# Editing a minibinder against UPF0102 protein THIX_20807

The target is UPF0102 protein THIX_20807, from Burkholderiales.

Target sequence: MEDVGDMRQDPAKAATRPPGQVGALAEDAAWNYLQRQGLQLVERNYRVRGGEIDIIARDSKGPLVFVEVRARASAAFGGASASVDARKRARILLAARHYLMRFPGEMACRFDVVAIEGGQLHWIRDAFDADG

Starting binder: SKEIKKIRKLISKLSDEEKDKLKDYKGLLSVIFPFFVQNYTDNNPKPITKKDFEKFFERFLKEVGDDLSPFQIKILKKLFKVKEKNFMKQQKQ

In silico complex, binder last:
């Protein structure tokens, strides 16, 4: 289950996303920001059955960093920085567990959020742990 | 500026709810715009063109703008064109 097949979609379909999913423009913005902060890209748009991770990166200090990107026009409906809901956390954790199976031992990791809302970008390090 | 005054007049025709929604989309656009430009220039040898900005704005609307009215989209597009114009002026210096 390590390498989910190529999930690339045609540009028109990728540009039309269901509510609650971040678009490619917001992901590109988040990655550009994180790269300038010193993170190194491992993979983007990792998907498995039942889960997904927007950005997988490495901190220069060693851990894998699993990043959820949130971008919402309206902050009035709970805001992007309010929390990653439990269902979304479960999907991220599932994908992270699948990704980590490729390493022979324990791999240090953390879960971050990049929230774009209210005319600002916020990088929230260690936004949640594996227990939720 | 004269363009901004025109845009403010159009905005004044919106309800408070419509203004708040437009403000949120304007905010999101303002955050994404400089990263789009930086990413484009880092990965492309040729300068950004007006067509590239048109494609960017169309993608932005498709990804985030499905609950805006045509009138709100018109206003947002005018705001975007001001930002594009200002960028293109600064790029030439």
């Amino acid at each position: 289950m390590e390498d989910v097949g190529d999930m690339r979609q045609d540009p028109a379909k990728a540009a039309t996303r269901p509510p609650g999913q971040v678009g490619a423009l917001a992901e590109d913005a988040a990655w550009n920001y994180l790269q300038r902060q010193g993170l190194q890209l491992v993979e983007r748009n990792y998907r498995v059955r039942g889960g997904e991770i927007d950005i997988i990166a490495r901190d220069s200090k060693g851990p894998l960093v699993f990043v959820e990107v949130r971008a919402r026009a309206s902050a009035a409906f709970g805001g992007a920085s309010a929390s990653v809901d439990a269902r979304k956390r479960a999907r991220i954790l599932l994908a992270a567990r699948h990704y980590l199976m490729r390493f022979p031992g324990e791999m240090a990791c953390r879960f971050d959020v990049v929230a774009i809302e209210g005319g600002q970008l916020h990088w929230i390090r260690d936004a949640f742990d594996a227990d939720g | 500026s004269k363009e901004i005054k025109k845009i403010r007049k159009l905005i004044s025709k919106l309800s408070d709810e419509e203004k708040d929604k437009l403000k949120d989309y304007k905010g999101l656009l303002s955050v994404i715009f400089p990263f789009f430009v930086q990413n484009y220039t880092d990965n492309n040898p040729k300068p950004i063109t007006k067509k590239d900005f048109e494609k960017f704005f169309e993608r932005f609307l498709k990804e985030v703008g499905d609950d805006l009215s045509p009138f709100q989209i018109k206003i947002l597009k005018k705001l975007f064109k001001v930002k594009e114009k200002n960028f293109m002026k600064q790029q030439k210096q």

Every structure and binding outcome here is a computed prediction, not a measurement.

## Step 1: Y25→P, Q38→W, E63→V

In the starting binder, Y25 rests on target A73 and Q38 on target R36, while E63 hydrogen-bonds to the backbone of target A24 and L25. The prediction for these three edits: a far worse binder.

The variant has no reliable placement. Valine cannot make glutamate's hydrogen bonds, and proline may disturb helix 2, but the effects cannot be separated. The starting sequence remains the working design.

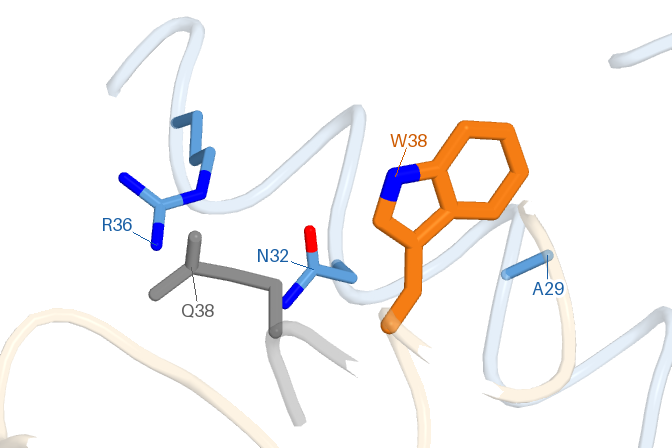
Q38→W laid onto the earlier pose, with the old side chain gray, the new one orange, and target A29, N32 and R36 blue. Here and below, any dashes link polar atoms that lie close in one sampled model; only those that persist from model to model count as bonds in the text.

## Step 2: L28→N

Binder L28, on helix 2, lies against target A73 and I116. L28→N seems to diminish predicted affinity sharply, so leucine stays.

No convincing complex emerges. Asparagine probably puts an amide on a nonpolar patch that offers little to replace its hydrogen bonds with water.

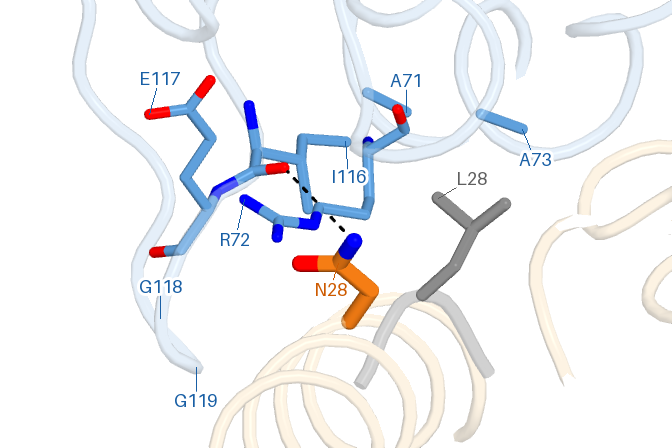
L28→N near target A71, R72, A73 and I116.

## Step 3: I32→L, F35→W, Q38→L

Binder I32 touches target A26, F35 covers target A29, N32, Y33 and L121, and Q38 meets target R36. There is reason to expect that these edits make binding much weaker, and they are dropped.

The pose becomes uncertain. The larger indole or leucine's different branching may fit poorly against the target helix, though neither is tested alone.

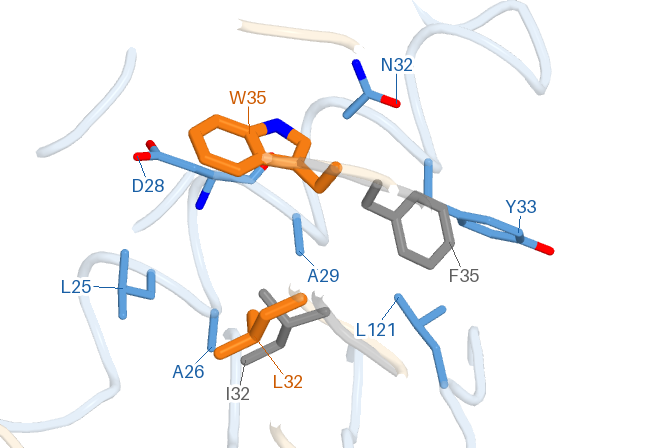
F35→W and I32→L beside target A26, A29, N32, Y33 and L121.

## Step 4: G27→Q, F60→Q, K62→F

Binder G27 grazes target G119, F60 just reaches target L25, and K62 has no consistent partner. With these edits, the modelled interaction is severely undermined, and none is kept.

No trustworthy pose remains, and such light original contacts hardly explain the loss. Crowding at binder position 27 or poorer internal packing without F60 are both possible.

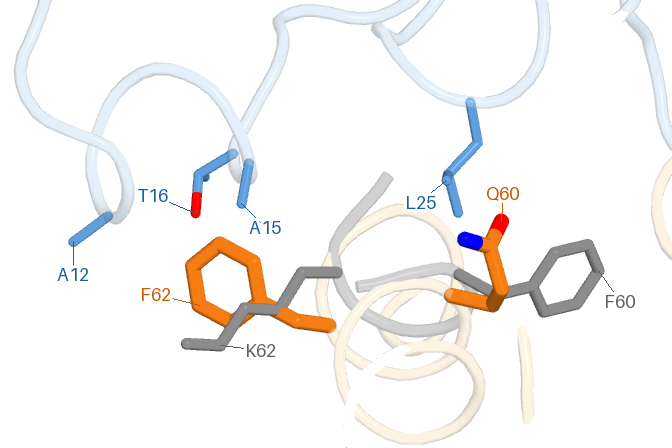
F60→Q and K62→F laid onto the earlier pose, with target A12, A15, T16 and L25.

## Step 5: L28→F, V31→E, Q38→V

Binder L28 and V31 share target I116, V31 also touches target G119 and Q120, and Q38 meets target R36. The computed effect on binding is strongly unfavorable, so the working design stands.

The new contacts cannot be read with confidence. A carboxylate against isoleucine is a plausible liability, as is phenylalanine's bulk, but no one edit can be blamed.

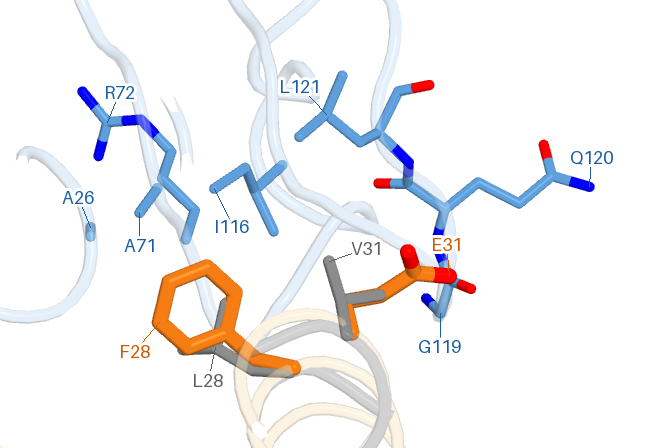
V31→E and L28→F laid onto the earlier pose, near target I116, G119, Q120 and L121.

## Step 6: F36→N

Binder F36, on helix 2, makes no lasting contact with the target. The prediction for F36→N: a better binder, which becomes the working design.

The asparagine touches target L25 and hydrogen-bonds to its backbone. Binder I32 gains target A29 and I116, and F35 gains a backbone hydrogen bond to target N32, while a few contacts lapse, including Q38 with target R36. A compact polar side chain probably lets helix 2 seat more favorably.

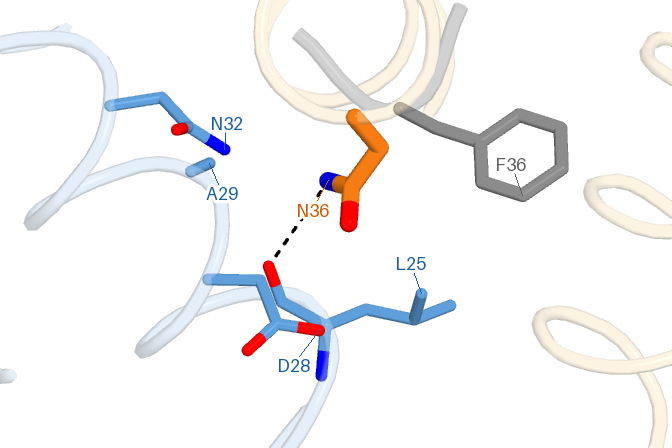
F36→N beside target L25, D28, A29 and N32.

## Step 7: R59→K

Binder R59, on helix 3, leans on target L25. R59→K seems to leave predicted affinity intact, and the working design keeps arginine.

Lysine touches the same leucine, presumably because it offers a similar aliphatic stem and the same charge.

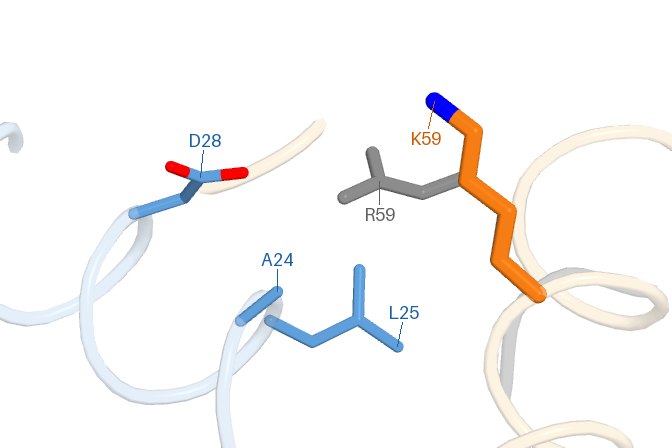
R59→K with target A24, L25 and D28.

## Step 8: F56→R

Binder F56, a turn earlier, also sits against target L25. F56→R is expected to make binding far weaker, and is discarded.

The binder no longer finds a dependable pose. Replacing the ring with a charged group likely spoils the hydrophobic cover over that leucine.

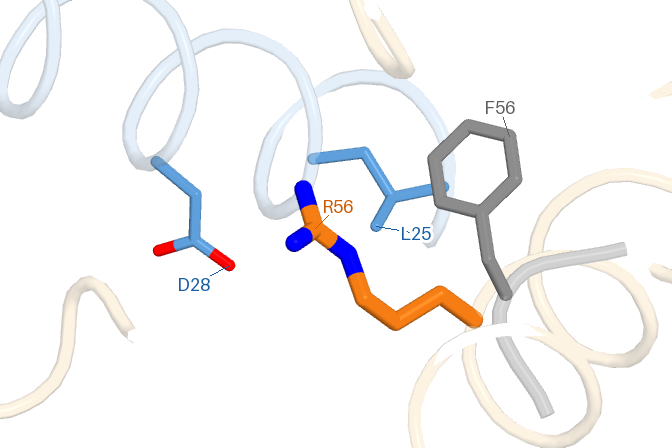
F56→R near target L25 and D28.

## Step 9: D24→G

Binder D24, on helix 2, presses on the target loop at A73 and S74. With D24→G, the modelled interaction is reinforced, and the edit is carried forward.

Glycine only brushes target A73 through A75, but binder K23 now reaches target A75 and V31 reaches target L121. Removing the side chain may let the helix settle closer, or spare the cost of partly burying a charge.

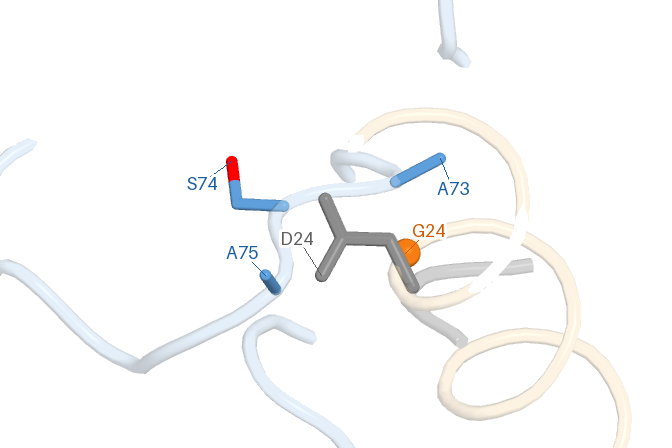
D24→G beside target A73, S74 and A75.

## Step 10: I32→M

Binder I32 now sits among target L25, A29 and I116. The computed effect of I32→M on binding is essentially nil, so isoleucine stays.

Methionine touches target L25 and A26. Binder L28 trades target V22 for R72, and E63 loses its hydrogen bond to target A24. The site apparently accommodates a flexible hydrophobic chain through small rearrangements.

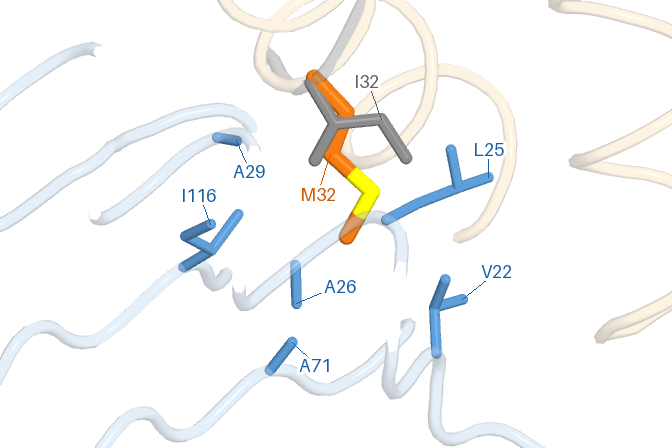
I32→M among target V22, L25, A26, A29 and I116.

## Step 11: F35→H

Binder F35 lies on target A29, N32 and Y33, with a backbone hydrogen bond to that asparagine. The prediction for F35→H: no real change in binding, and the working design is unaltered.

Histidine keeps the backbone bond and the packing on target A29 and Y33, and adds a hydrogen bond to target R36. That polar gain may simply offset the smaller hydrophobic surface.

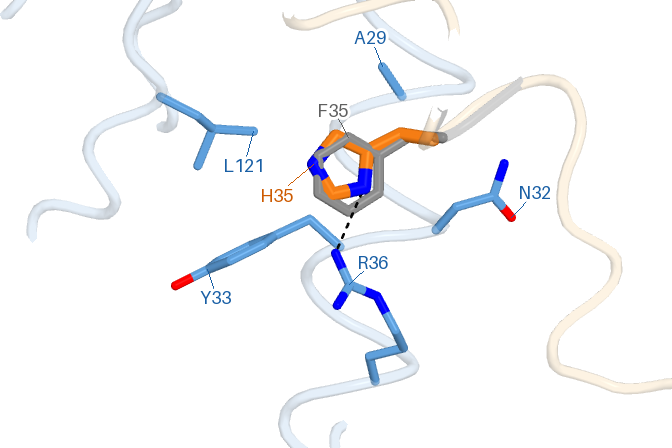
F35→H with target A29, N32, Y33 and R36.

## Step 12: F35→H, Q38→L, K92→A

Binder F35 still lies on target A29, N32 and Y33, whereas Q38 in the loop and K92 on helix 4 have no regular target partners. Together the edits seem to enhance predicted affinity, and all three enter the working design.

H35 holds target A29 and Y33 and the backbone bond, L38 and A92 make no stable contact, and binder L28 picks up target R72. Histidine alone is neutral, so the other edits or the combination presumably matter, but the contacts do not show how.

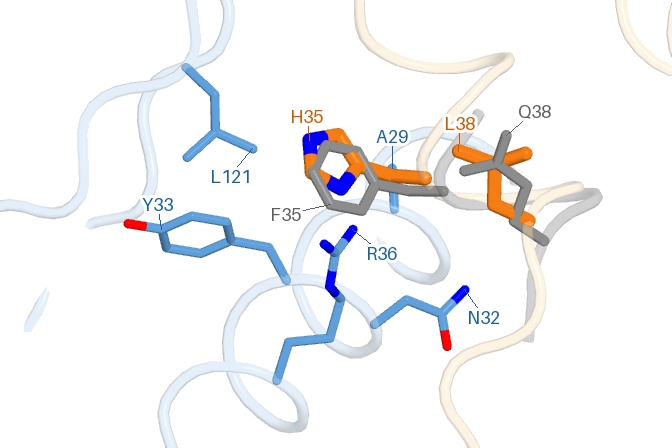
F35→H and Q38→L near target A29, N32, Y33 and R36.

## Step 13: H35→R, F56→W, R59→Q

Binder H35 rests on target A29 and Y33, F56 and R59 flank target L25, and R59 forms a salt bridge with target D28. There is reason to expect much weaker binding from these edits, so they are left behind.

The placement is too uncertain to interpret. Glutamine cannot keep the salt bridge, position 35 loses its ring, and tryptophan may crowd the leucine; any of these could contribute.

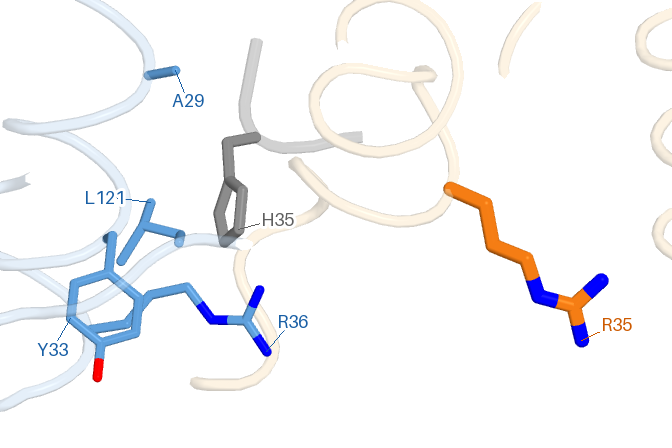
H35→R laid onto the earlier pose, with target A29, Y33, R36 and L121.

## Step 14: N36→R

Binder N36 hydrogen-bonds to the backbone of target L25. With N36→R, the predicted interaction is badly undermined, and asparagine is retained.

Arginine touches target D28 and A29, forms a salt bridge with that aspartate, and has a backbone hydrogen bond to target N32. However, the bond to target L25 disappears, as does binder R59's salt bridge. The new charge probably just takes over R59's partner while adding bulk where a short side chain fits best.

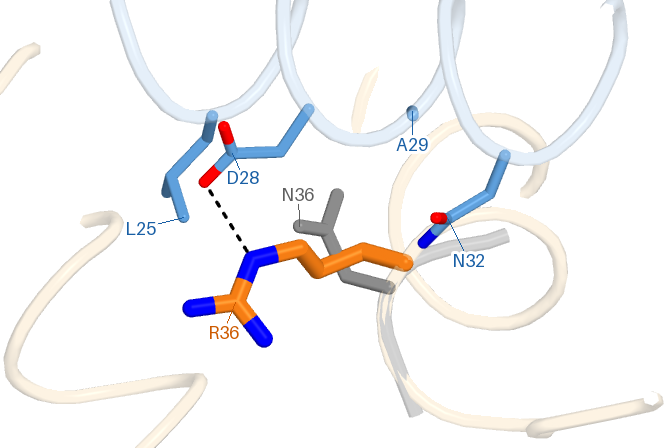
N36→R beside target L25, D28, A29 and N32.

## Step 15: L29→F

Binder L29, on helix 2, has no persistent target contact. The computed effect of L29→F on binding is negligible, and it is not adopted.

Phenylalanine also stays off the target, which may explain the tolerance. Binder Y25 and F60 gain contact with target V22, to no evident benefit.

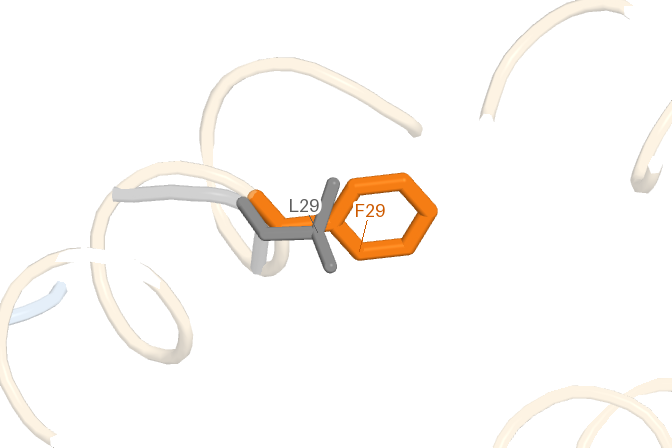
L29→F, with no target residue close enough to draw.

## Step 16: D67→S

Binder D67, on helix 3, hydrogen-bonds to the backbone of target G20. The prediction for D67→S: about the same binding, so aspartate remains.

Serine only skims target P19 and G20, and binder F60 replaces V64 against target V22. The lost bond may be worth little because water competes for it at the interface's edge.

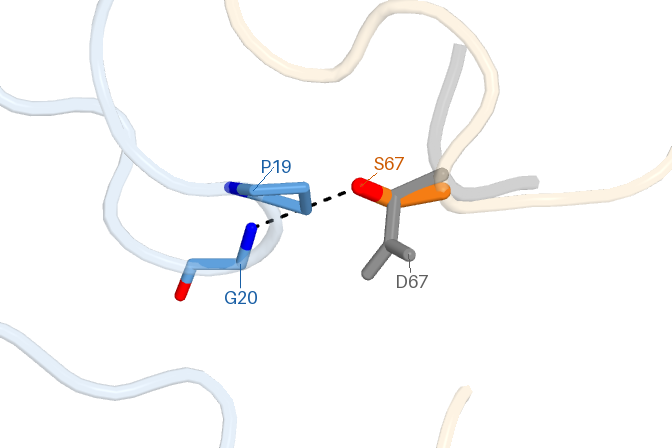
D67→S next to target P19 and G20.

## Step 17: E63→Y

Binder E63 lies against target V22, A24 and L25 and hydrogen-bonds to the backbone from G23 through L25. E63→Y seems to diminish predicted affinity, and is set aside.

Tyrosine touches only target V22, which binder V64 loses, and the hydrogen bonds vanish. Target G23 begins a helix, where free backbone NH groups welcome a negative charge, so glutamate probably supplies a cap that tyrosine cannot.

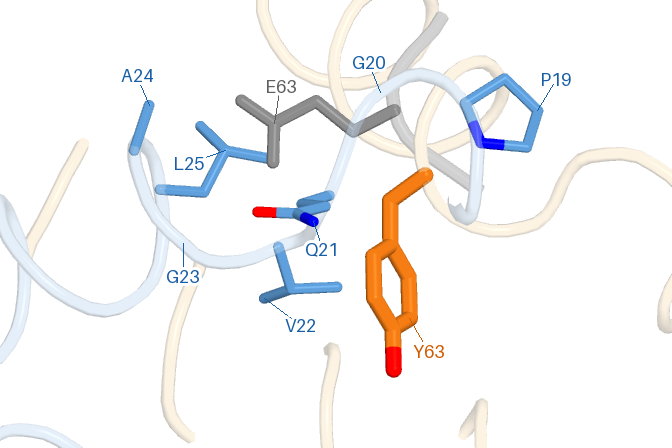
E63→Y beside target P19 through L25.

## Step 18: I4→E

Binder I4 sits on helix 1, away from the target. I4→E is expected to make binding neither stronger nor weaker, and is not kept.

Glutamate makes no contact either, and is presumably too remote to matter.

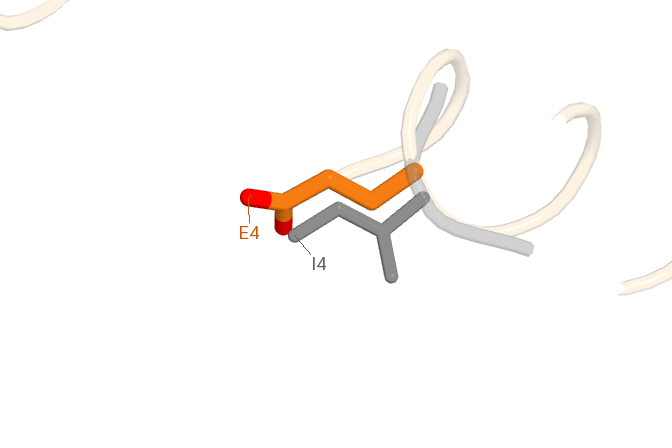
I4→E, with no target residue within drawing range.

## The final design

The best design is the one from step 12, carrying D24→G, F35→H, F36→N, Q38→L and K92→A. It is predicted to bind far better than the start, with a confidently modelled interface.

Final sequence: SKEIKKIRKLISKLSDEEKDKLKGYKGLLSVIFPHNVLNYTDNNPKPITKKDFEKFFERFLKEVGDDLSPFQIKILKKLFKVKEKNFMKQQAQ

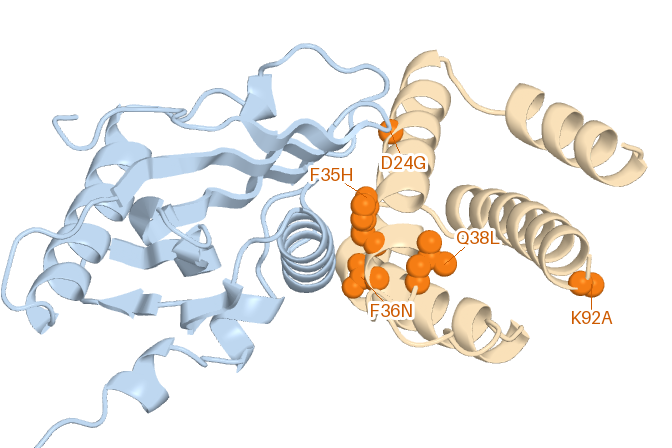
The final complex, with the target pale blue, the binder pale orange, and side chains that differ from the start as orange spheres.

## What this target wants

The predictions favor hydrophobic packing from two binder helices. On helix 2, L28, V31 and I32 cover a surface that includes target V22, A29, A73, I116 and L121, with methionine tolerated at 32. Binder position 35 accepts either phenylalanine or histidine against target A29 and Y33. On helix 3, F56, F60 and the stem of arginine or lysine at 59 surround target L25.

They also favor polar groups matched to the target's backbone: glutamate at binder 63 for the start of the target helix, and asparagine at binder 36 for target L25. Beside the target's A73–A75 loop, glycine is preferred to aspartate at binder 24. Binder positions 4, 29 and 67 tolerate the edits tried.

The predictions argue against asparagine at binder 28, arginine at 36 or 56, and tyrosine at 63. Glutamate at 31 and tryptophan at 35 or 56 are suspect, but appear only alongside other edits. A new salt bridge or hydrogen bond need not improve predicted binding, especially when it displaces an existing one.